The target is the sulfur carrier subunit of molybdopterin synthase, a small protein that delivers sulfur during molybdenum cofactor biosynthesis. The site considered here spans one face of its β-sheet, the neighbouring loops and the C-terminal tail, and the binder is a nanobody. All structures and binding outcomes described here are computed predictions rather than measurements.

Target sequence: MPEVTVRYWAAAKAAAGVAEEPFDAATLADALAAVRARHPGELTRVLRRCSFLIDGDPVGTRGHETVPLADGGTVEVLPPFAGG

Starting nanobody sequence: AVQLQASGGGFVQPGGSLRLSCAASGFISNIYATGWFRQAPGKEREFVSAIRWSDGSTYYADSVKGRFTISRDNSKNTVYLQMNSLRAEDTATYYCAAEARPDDDSTGNGFILYWGQGTQVTVSS

Folding the sequences together gives this model.
Amino acid sequence: MPEVTVRYWAAAKAAAGVAEEPFDAATLADALAAVRARHPGELTRVLRRCSFLIDGDPVGTRGHETVPLADGGTVEVLPPFAGG
Amino acid sequence: AVQLQASGGGFVQPGGSLRLSCAASGFISNIYATGWFRQAPGKEREFVSAIRWSDGSTYYADSVKGRFTISRDNSKNTVYLQMNSLRAEDTATYYCAAEARPDDDSTGNGFILYWGQGTQVTVSS
């Protein structure tokens, strides 16, 4: 199972209570499910409106189950930057 | 898809000014907001400013409030960042980004993020 770092920006960081934390996950979908399980309150609500970077690259329109994660990789969680 | 072209970077002395431009092209009808991020060497990429397209609402990081102004040219789909009173700590690569709503609601995603190429801003005496 790849170990990845999930980094939270702005409202996601405030909701998570930490700037970043590790998870074991093979896909983006698995990582986000783990994030929701660890943070079932505010962060789970915030995630619905977020976009994501995988090692600096945007996910775009890809389904999260199709996005593989690499060991030592980074998932960045970006809430809407204009109040959406 | 949306393409973003950032330009206007350069070298400037402290206290100087620069104006960055971000031109959007392609399928821009679903763009919700355009914003600027920056990344200095050895530092994490950080939010700078954003403007919502629907109503022109503006947002700024605390570190740039009062010095930077974001604006949008309706007719050109271009967003500008006017940077005044520049400081050495403003030195970074500046990236333009856009958030777009998906065409349908079959998403596990919120907004679709598009990212431009960076433009270098160097503030040095």

Residues are numbered sequentially along each chain, not by an antibody scheme. In the starting model, Phe81 of the target's tail lies among binder residues Ala33, Phe37, Phe47, Ala50, Ala97 and Glu99. The binder's CDR3 also reaches target Cys50, Leu53, Gly60 and Thr61, while its framework covers target Trp9 and forms a salt bridge to Arg7. Each trial edits the parent sequence, meaning the best design so far, and all edits are to the binder.

The first trial, Glu99Gln in CDR3, scores above the starting design. Glutamate already lies against target Pro80 and Phe81 and hydrogen-bonds to the Phe81 backbone. Glutamine keeps these contacts and adds hydrogen bonds to target Ser51 and the Pro79 backbone. Its amide can donate as well as accept hydrogen bonds and carries no charge, which probably suits this enclosed position. The edit is carried forward.

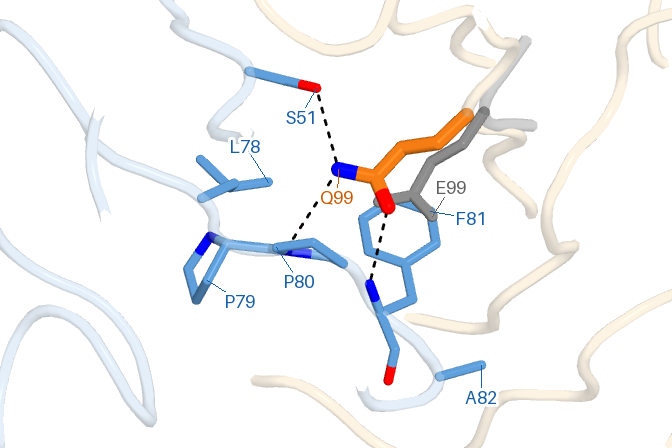
Glu99Gln beside target Ser51 and Leu78 to Ala82, with the old side chain in gray, the new one in orange and target residues in blue. The close-ups each come from a single predicted structure, whose polar contacts are dashed; some don't hold up in repeat predictions, and the text doesn't count them.

Phe111Glu, also in CDR3, ranks far worse than the parent sequence. Phenylalanine rests on target Pro80 and bonds through its backbone to Ser51, whereas the variant cannot be placed reliably on the target. Putting a charge where a ring met proline is a plausible cause.

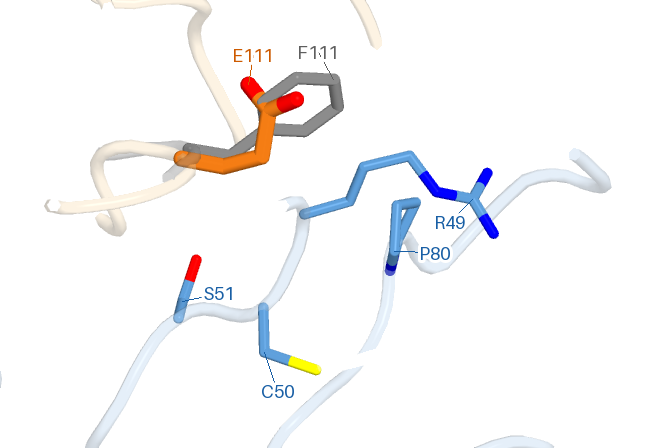
Phe111Glu with target Arg49, Cys50, Ser51 and Pro80.

With Gly110Met, the design scores about level with the parent sequence. Glycine only grazes target Arg48 to Cys50; methionine lies against Arg49 and makes a main-chain hydrogen bond with Arg48. Neighbouring binder residues lose contacts with target Ser51 and His64, perhaps cancelling the gain, and Gly110 stays.

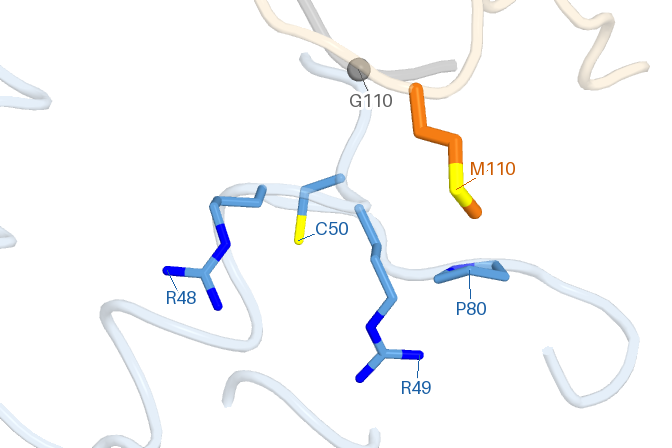
Gly110Met near target Arg48, Arg49, Cys50 and Pro80.

The pair Gln99Met/Gly110Phe scores far below the parent sequence and yields no dependable model of the complex. Methionine cannot reproduce the amide's hydrogen bonds, and phenylalanine adds bulk where there was no side chain, but their effects cannot be separated.

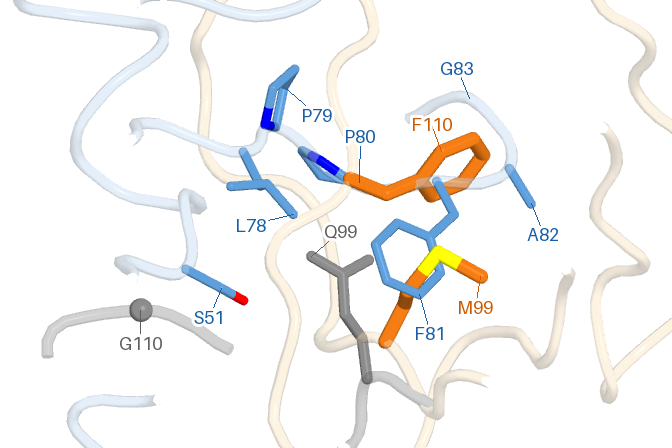
Gln99Met/Gly110Phe laid onto the parent's pose, with target Ser51 and Leu78 to Gly83.

Gln99Tyr/Leu113Tyr ranks far worse as well. In the parent sequence, binder Leu113 fits among target Ser51, Leu53, Pro58 and Phe81, sharing partners with Gln99. Two aromatic rings may overcrowd this space, although the variant's placement is too uncertain to show it.

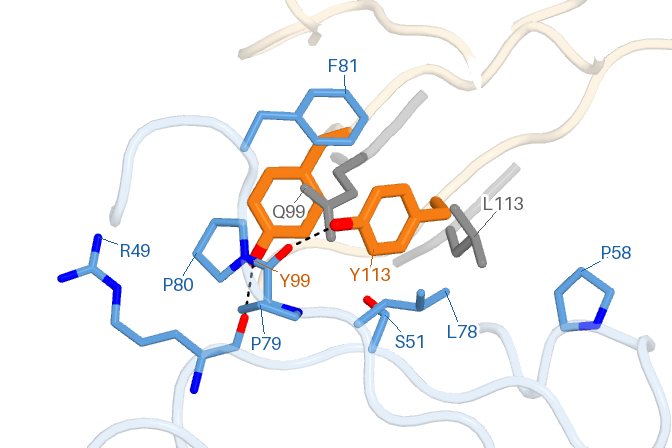
Gln99Tyr/Leu113Tyr among target Arg49, Ser51, Pro58 and Leu78 to Phe81.

Tyr59Leu/Asn109Tyr scores above the parent sequence. In CDR2, Tyr59 touched target Ala82 and bonded to its backbone, while leucine only brushes Phe81. In CDR3, Asn109 bonded to target His64 and the Arg62 backbone; tyrosine instead lies across Gly63 and His64 and hydrogen-bonds to Glu65. The ring's fit to this loop may outweigh the loss at the tail, but neither edit is tested alone. Both are carried forward.

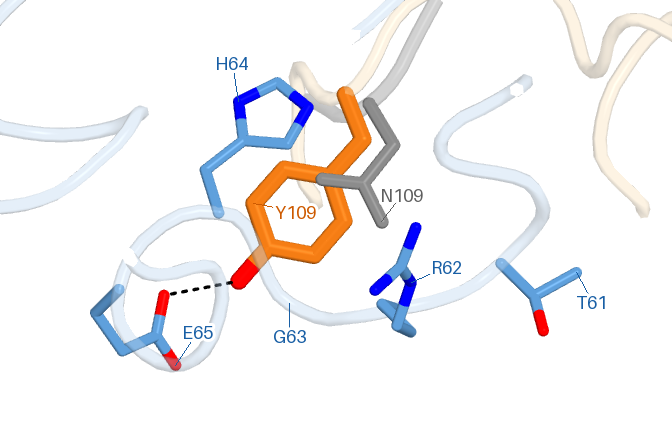
Asn109Tyr along target residues Thr61 to Glu65.

Combining Gln99Leu with the reversion Tyr109Asn gives a design that ranks far worse, with no reliable binding arrangement. Leucine has no polar group to offer target Ser51 or the tail backbone, and the reversion removes the ring that lay on Gly63 and His64. Either loss could contribute.

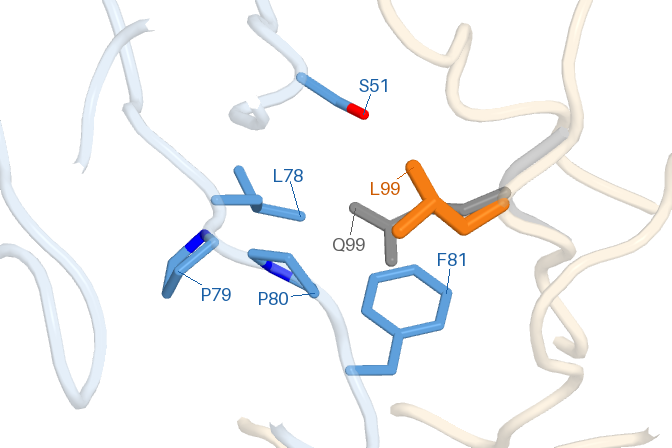
Gln99Leu laid onto the parent's pose, with target Ser51 and Leu78 to Phe81.

Ile112Leu in CDR3 scores below the parent sequence. Isoleucine contacts target Gly60 and Thr61, and leucine retains only Thr61. Since the two are isomers, shape is the likely explanation: branching close to the backbone seems to fit this loop better.

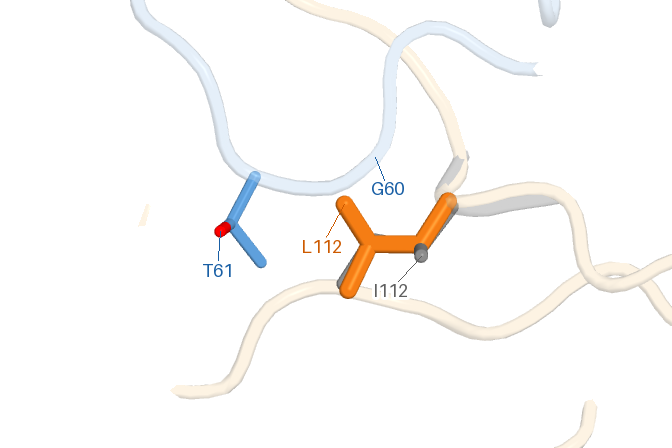
Ile112Leu next to target Gly60 and Thr61.

In CDR1, Ala33Asp ranks far better than the parent sequence. Alanine scarcely reaches target Phe81 and Ala82, whereas aspartate lies against both and hydrogen-bonds to their backbone. A carboxylate is well suited to exposed backbone NH groups and probably helps hold the tail in place. Binder Arg52 also gains contact with target Ala82 and a bond to the Gly83 backbone, though it now sits near the like-charged Arg49, and binder Tyr32 and Phe111 give up some contacts. Asp33 joins the parent sequence.

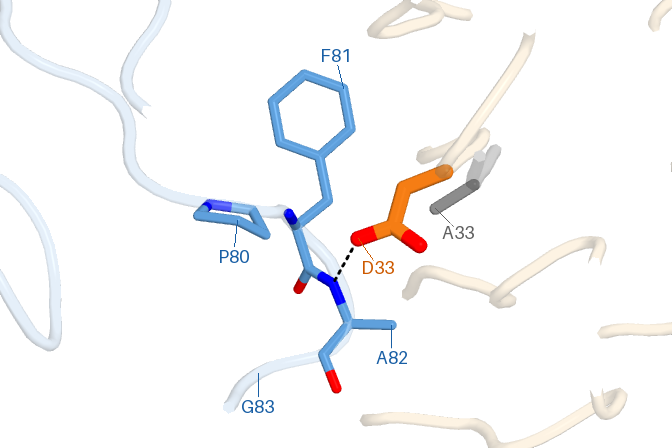
Ala33Asp beside target Pro80, Phe81, Ala82 and Gly83.

Asp33Ala/Phe111Tyr scores far below this new parent sequence. Alanine still touches target Phe81 but forfeits the hydrogen bonds to the tail. Tyrosine keeps phenylalanine's contacts with target Arg49 and Cys50 and adds Ser51 and Pro80. Given the preceding trial, losing Asp33 is the likelier cause, and the tyrosine's own effect is unresolved.

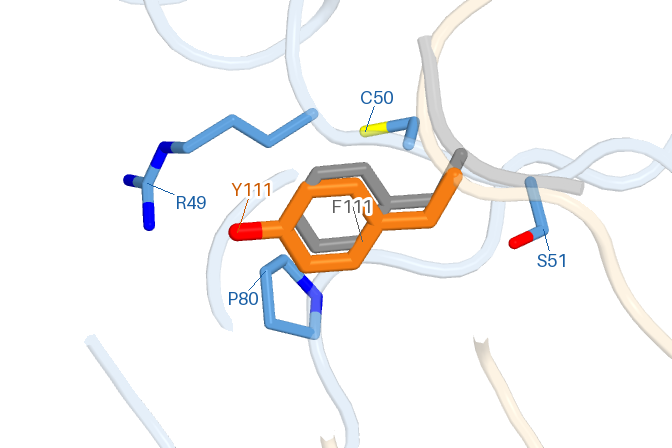
Phe111Tyr with target Arg49, Cys50, Ser51 and Pro80.

The double reversion Asp33Ala/Gln99Glu ranks far worse, and no trustworthy complex emerges. It undoes two edits that each helped alone and each added hydrogen bonds to the target's tail. The starting design is modelled in place with these same two residues, however, so their contacts do not fully explain the uncertain placement.

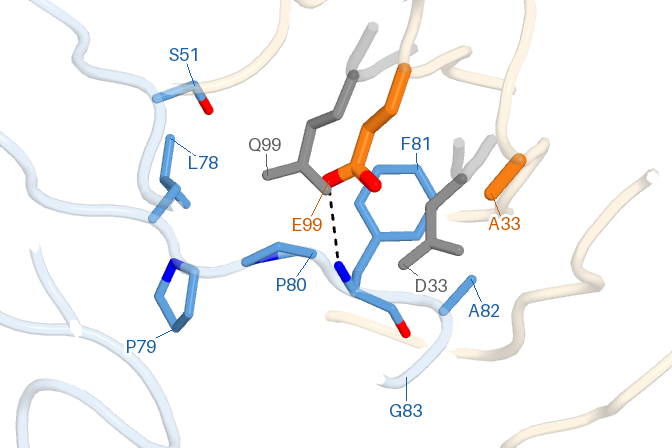
Asp33Ala/Gln99Glu around target Ser51 and Leu78 to Gly83.

Asp33Ile scores far below the parent sequence. Isoleucine presses against target Pro80, Phe81 and Ala82, but its side chain cannot hydrogen-bond to their backbone. Binder Phe37 also loses target Trp9, and binder Arg52 loses Ala82. Nonpolar contact appears to be a poor substitute for the carboxylate.

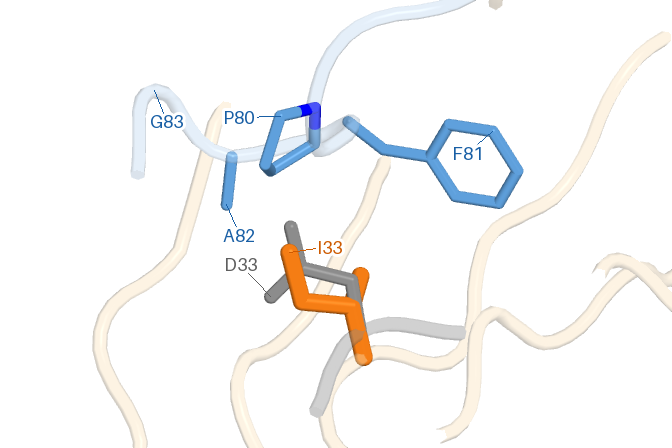
Asp33Ile against target Pro80 to Gly83.

Asp33Val, too, ranks far worse. The smaller valine preserves contact with target Phe81 and Ala82, yet the same hydrogen bonds disappear. Taken with alanine and isoleucine, this suggests that polarity matters more here than the size of a nonpolar side chain.

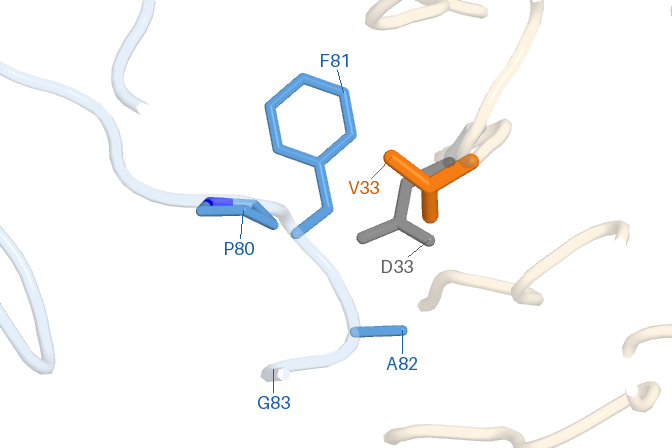
Asp33Val alongside target Pro80 to Gly83.

With Asp33Asn, the design again scores far below the parent sequence. Asparagine is polar and nearly the same shape as aspartate, but in the model it only touches target Phe81 and bonds to the backbone of neither Phe81 nor Ala82. Polarity alone therefore seems insufficient, and the position probably needs the charged carboxylate, in which both oxygens accept hydrogen bonds.

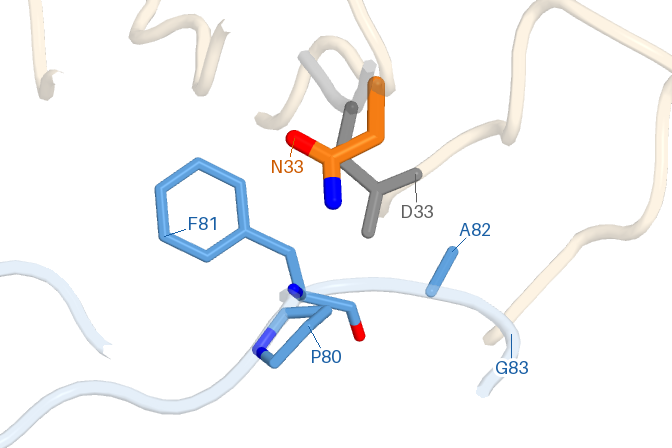
Asp33Asn with target Pro80 to Gly83.

Leu113Trp ranks far worse than the parent sequence. Leucine nestles between target Leu53, Pro58 and Phe81, while the tryptophan variant finds no convincing placement. The indole is probably too large for this recess, a reading consistent with the earlier variant containing Tyr113.

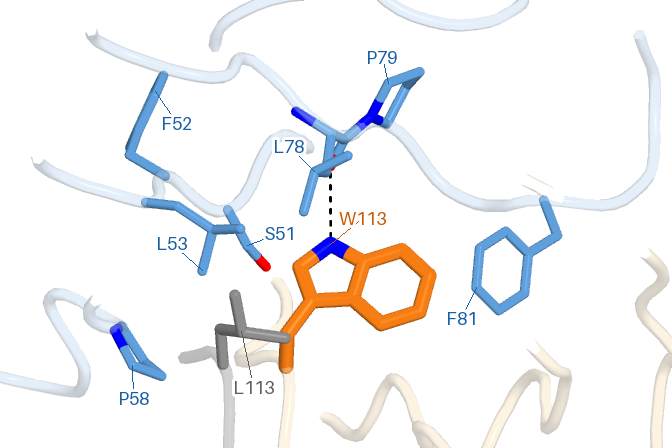
Leu113Trp among target residues including Ser51, Leu53, Pro58 and Phe81.

Gln99Met/Phe111Tyr scores far below the parent sequence. Methionine fills the space against target Ser51, Leu78, Pro80 and Phe81, but lacks glutamine's hydrogen bonds to Ser51 and the backbone of Leu78, Pro79 and Phe81. Tyrosine gains contact with target Pro80 and loses the main-chain bond to Cys50. The missing amide would fit the other results at position 99, though this trial does not isolate it.

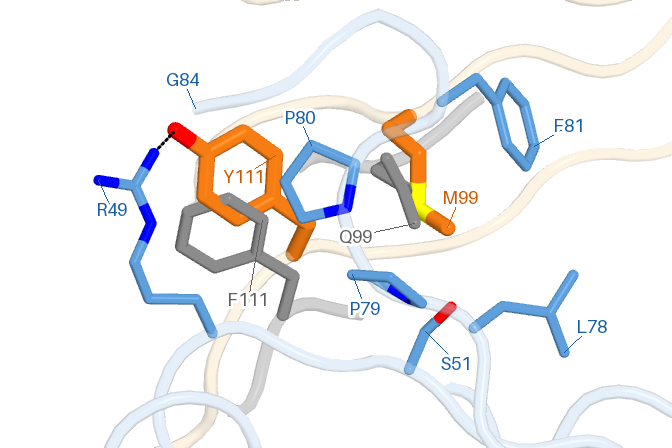
Gln99Met/Phe111Tyr with target Arg49, Ser51, Leu78 to Phe81 and Gly84.

Ser57Gly/Ile112Leu ranks worse than the parent sequence. Position 57, in CDR2, has only marginal contact with target Ala82 as either residue. Leu112 again loses target Gly60, and binder Asp33 loses its hold on Ala82. Because Ile112Leu was unfavourable alone, it may account for the result, leaving the effect of glycine unknown.

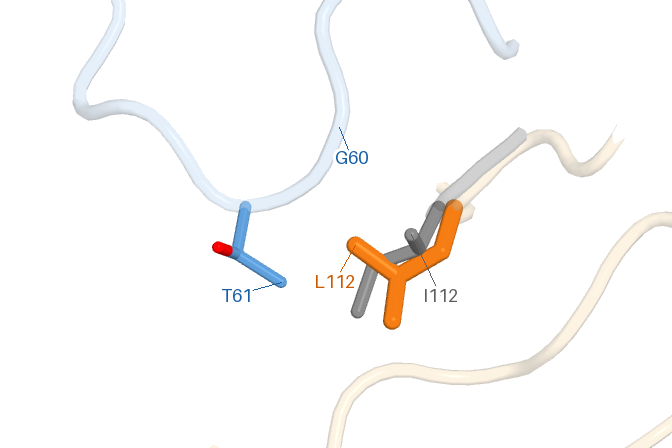
Ile112Leu beside target Gly60 and Thr61.

Phe111Val scores far below the parent sequence. Valine touches target Arg49, Cys50 and Ser51, but the main-chain hydrogen bond to Cys50 is gone, as is the bond from binder Tyr32 to Arg49. The phenyl ring may help position this stretch of CDR3 in a way that a short, branched side chain cannot.

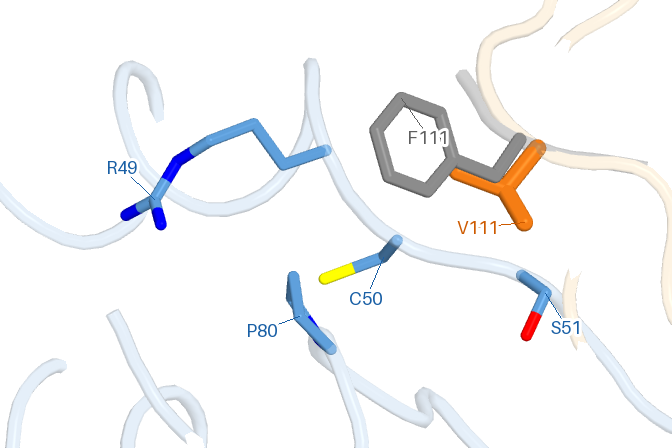
Phe111Val near target Arg49, Cys50, Ser51 and Pro80.

The best design overall is thus Ala33Asp/Tyr59Leu/Glu99Gln/Asn109Tyr. It ranks far better than the starting nanobody, and its interface is predicted with confidence.

Final sequence: AVQLQASGGGFVQPGGSLRLSCAASGFISNIYDTGWFRQAPGKEREFVSAIRWSDGSTLYADSVKGRFTISRDNSKNTVYLQMNSLRAEDTATYYCAAQARPDDDSTGYGFILYWGQGTQVTVSS

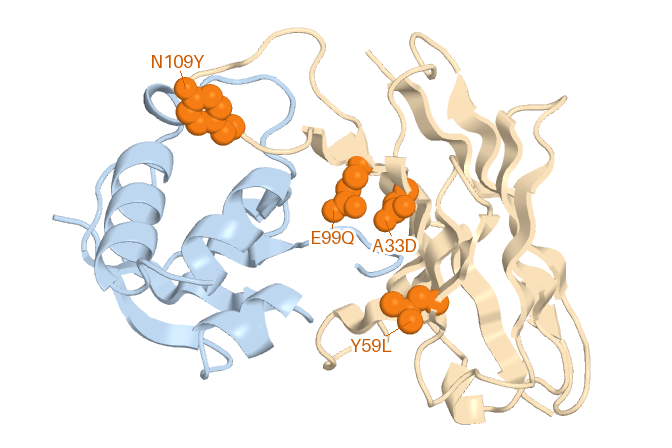
The whole final complex, with the target in pale blue, the binder in pale orange and the side chains that differ from the start as orange spheres.

Against this target, the predictions favour a binder that surrounds Phe81 with nonpolar side chains while hydrogen-bonding to the tail backbone on either side of it. Binder positions 33 and 99 have the clearest support, each from an isolated edit: aspartate at 33 engages the backbone of Phe81 and Ala82, and glutamine at 99 links Ser51 to the start of the tail. Around them, the models favour phenylalanine at 111, isoleucine at 112 and a leucine-sized residue at 113. Leu59 and Tyr109 are supported only as a pair, and Tyr109 is not among the main contacts of the final model. Binder Phe37, Ala50, Ala97 and Trp115 supply further packing, and Glu44 a salt bridge to target Arg7, although none of these is varied.

The predictions disfavour neutral replacements at 33, even asparagine, along with glutamate or valine at 111, leucine at 112 and large aromatic rings at 113. At 99 they disfavour glutamate and, on the evidence of combined edits only, nonpolar or aromatic residues. Along this target's tail, added packing does not appear to repay the loss of a well-placed hydrogen bond to the backbone.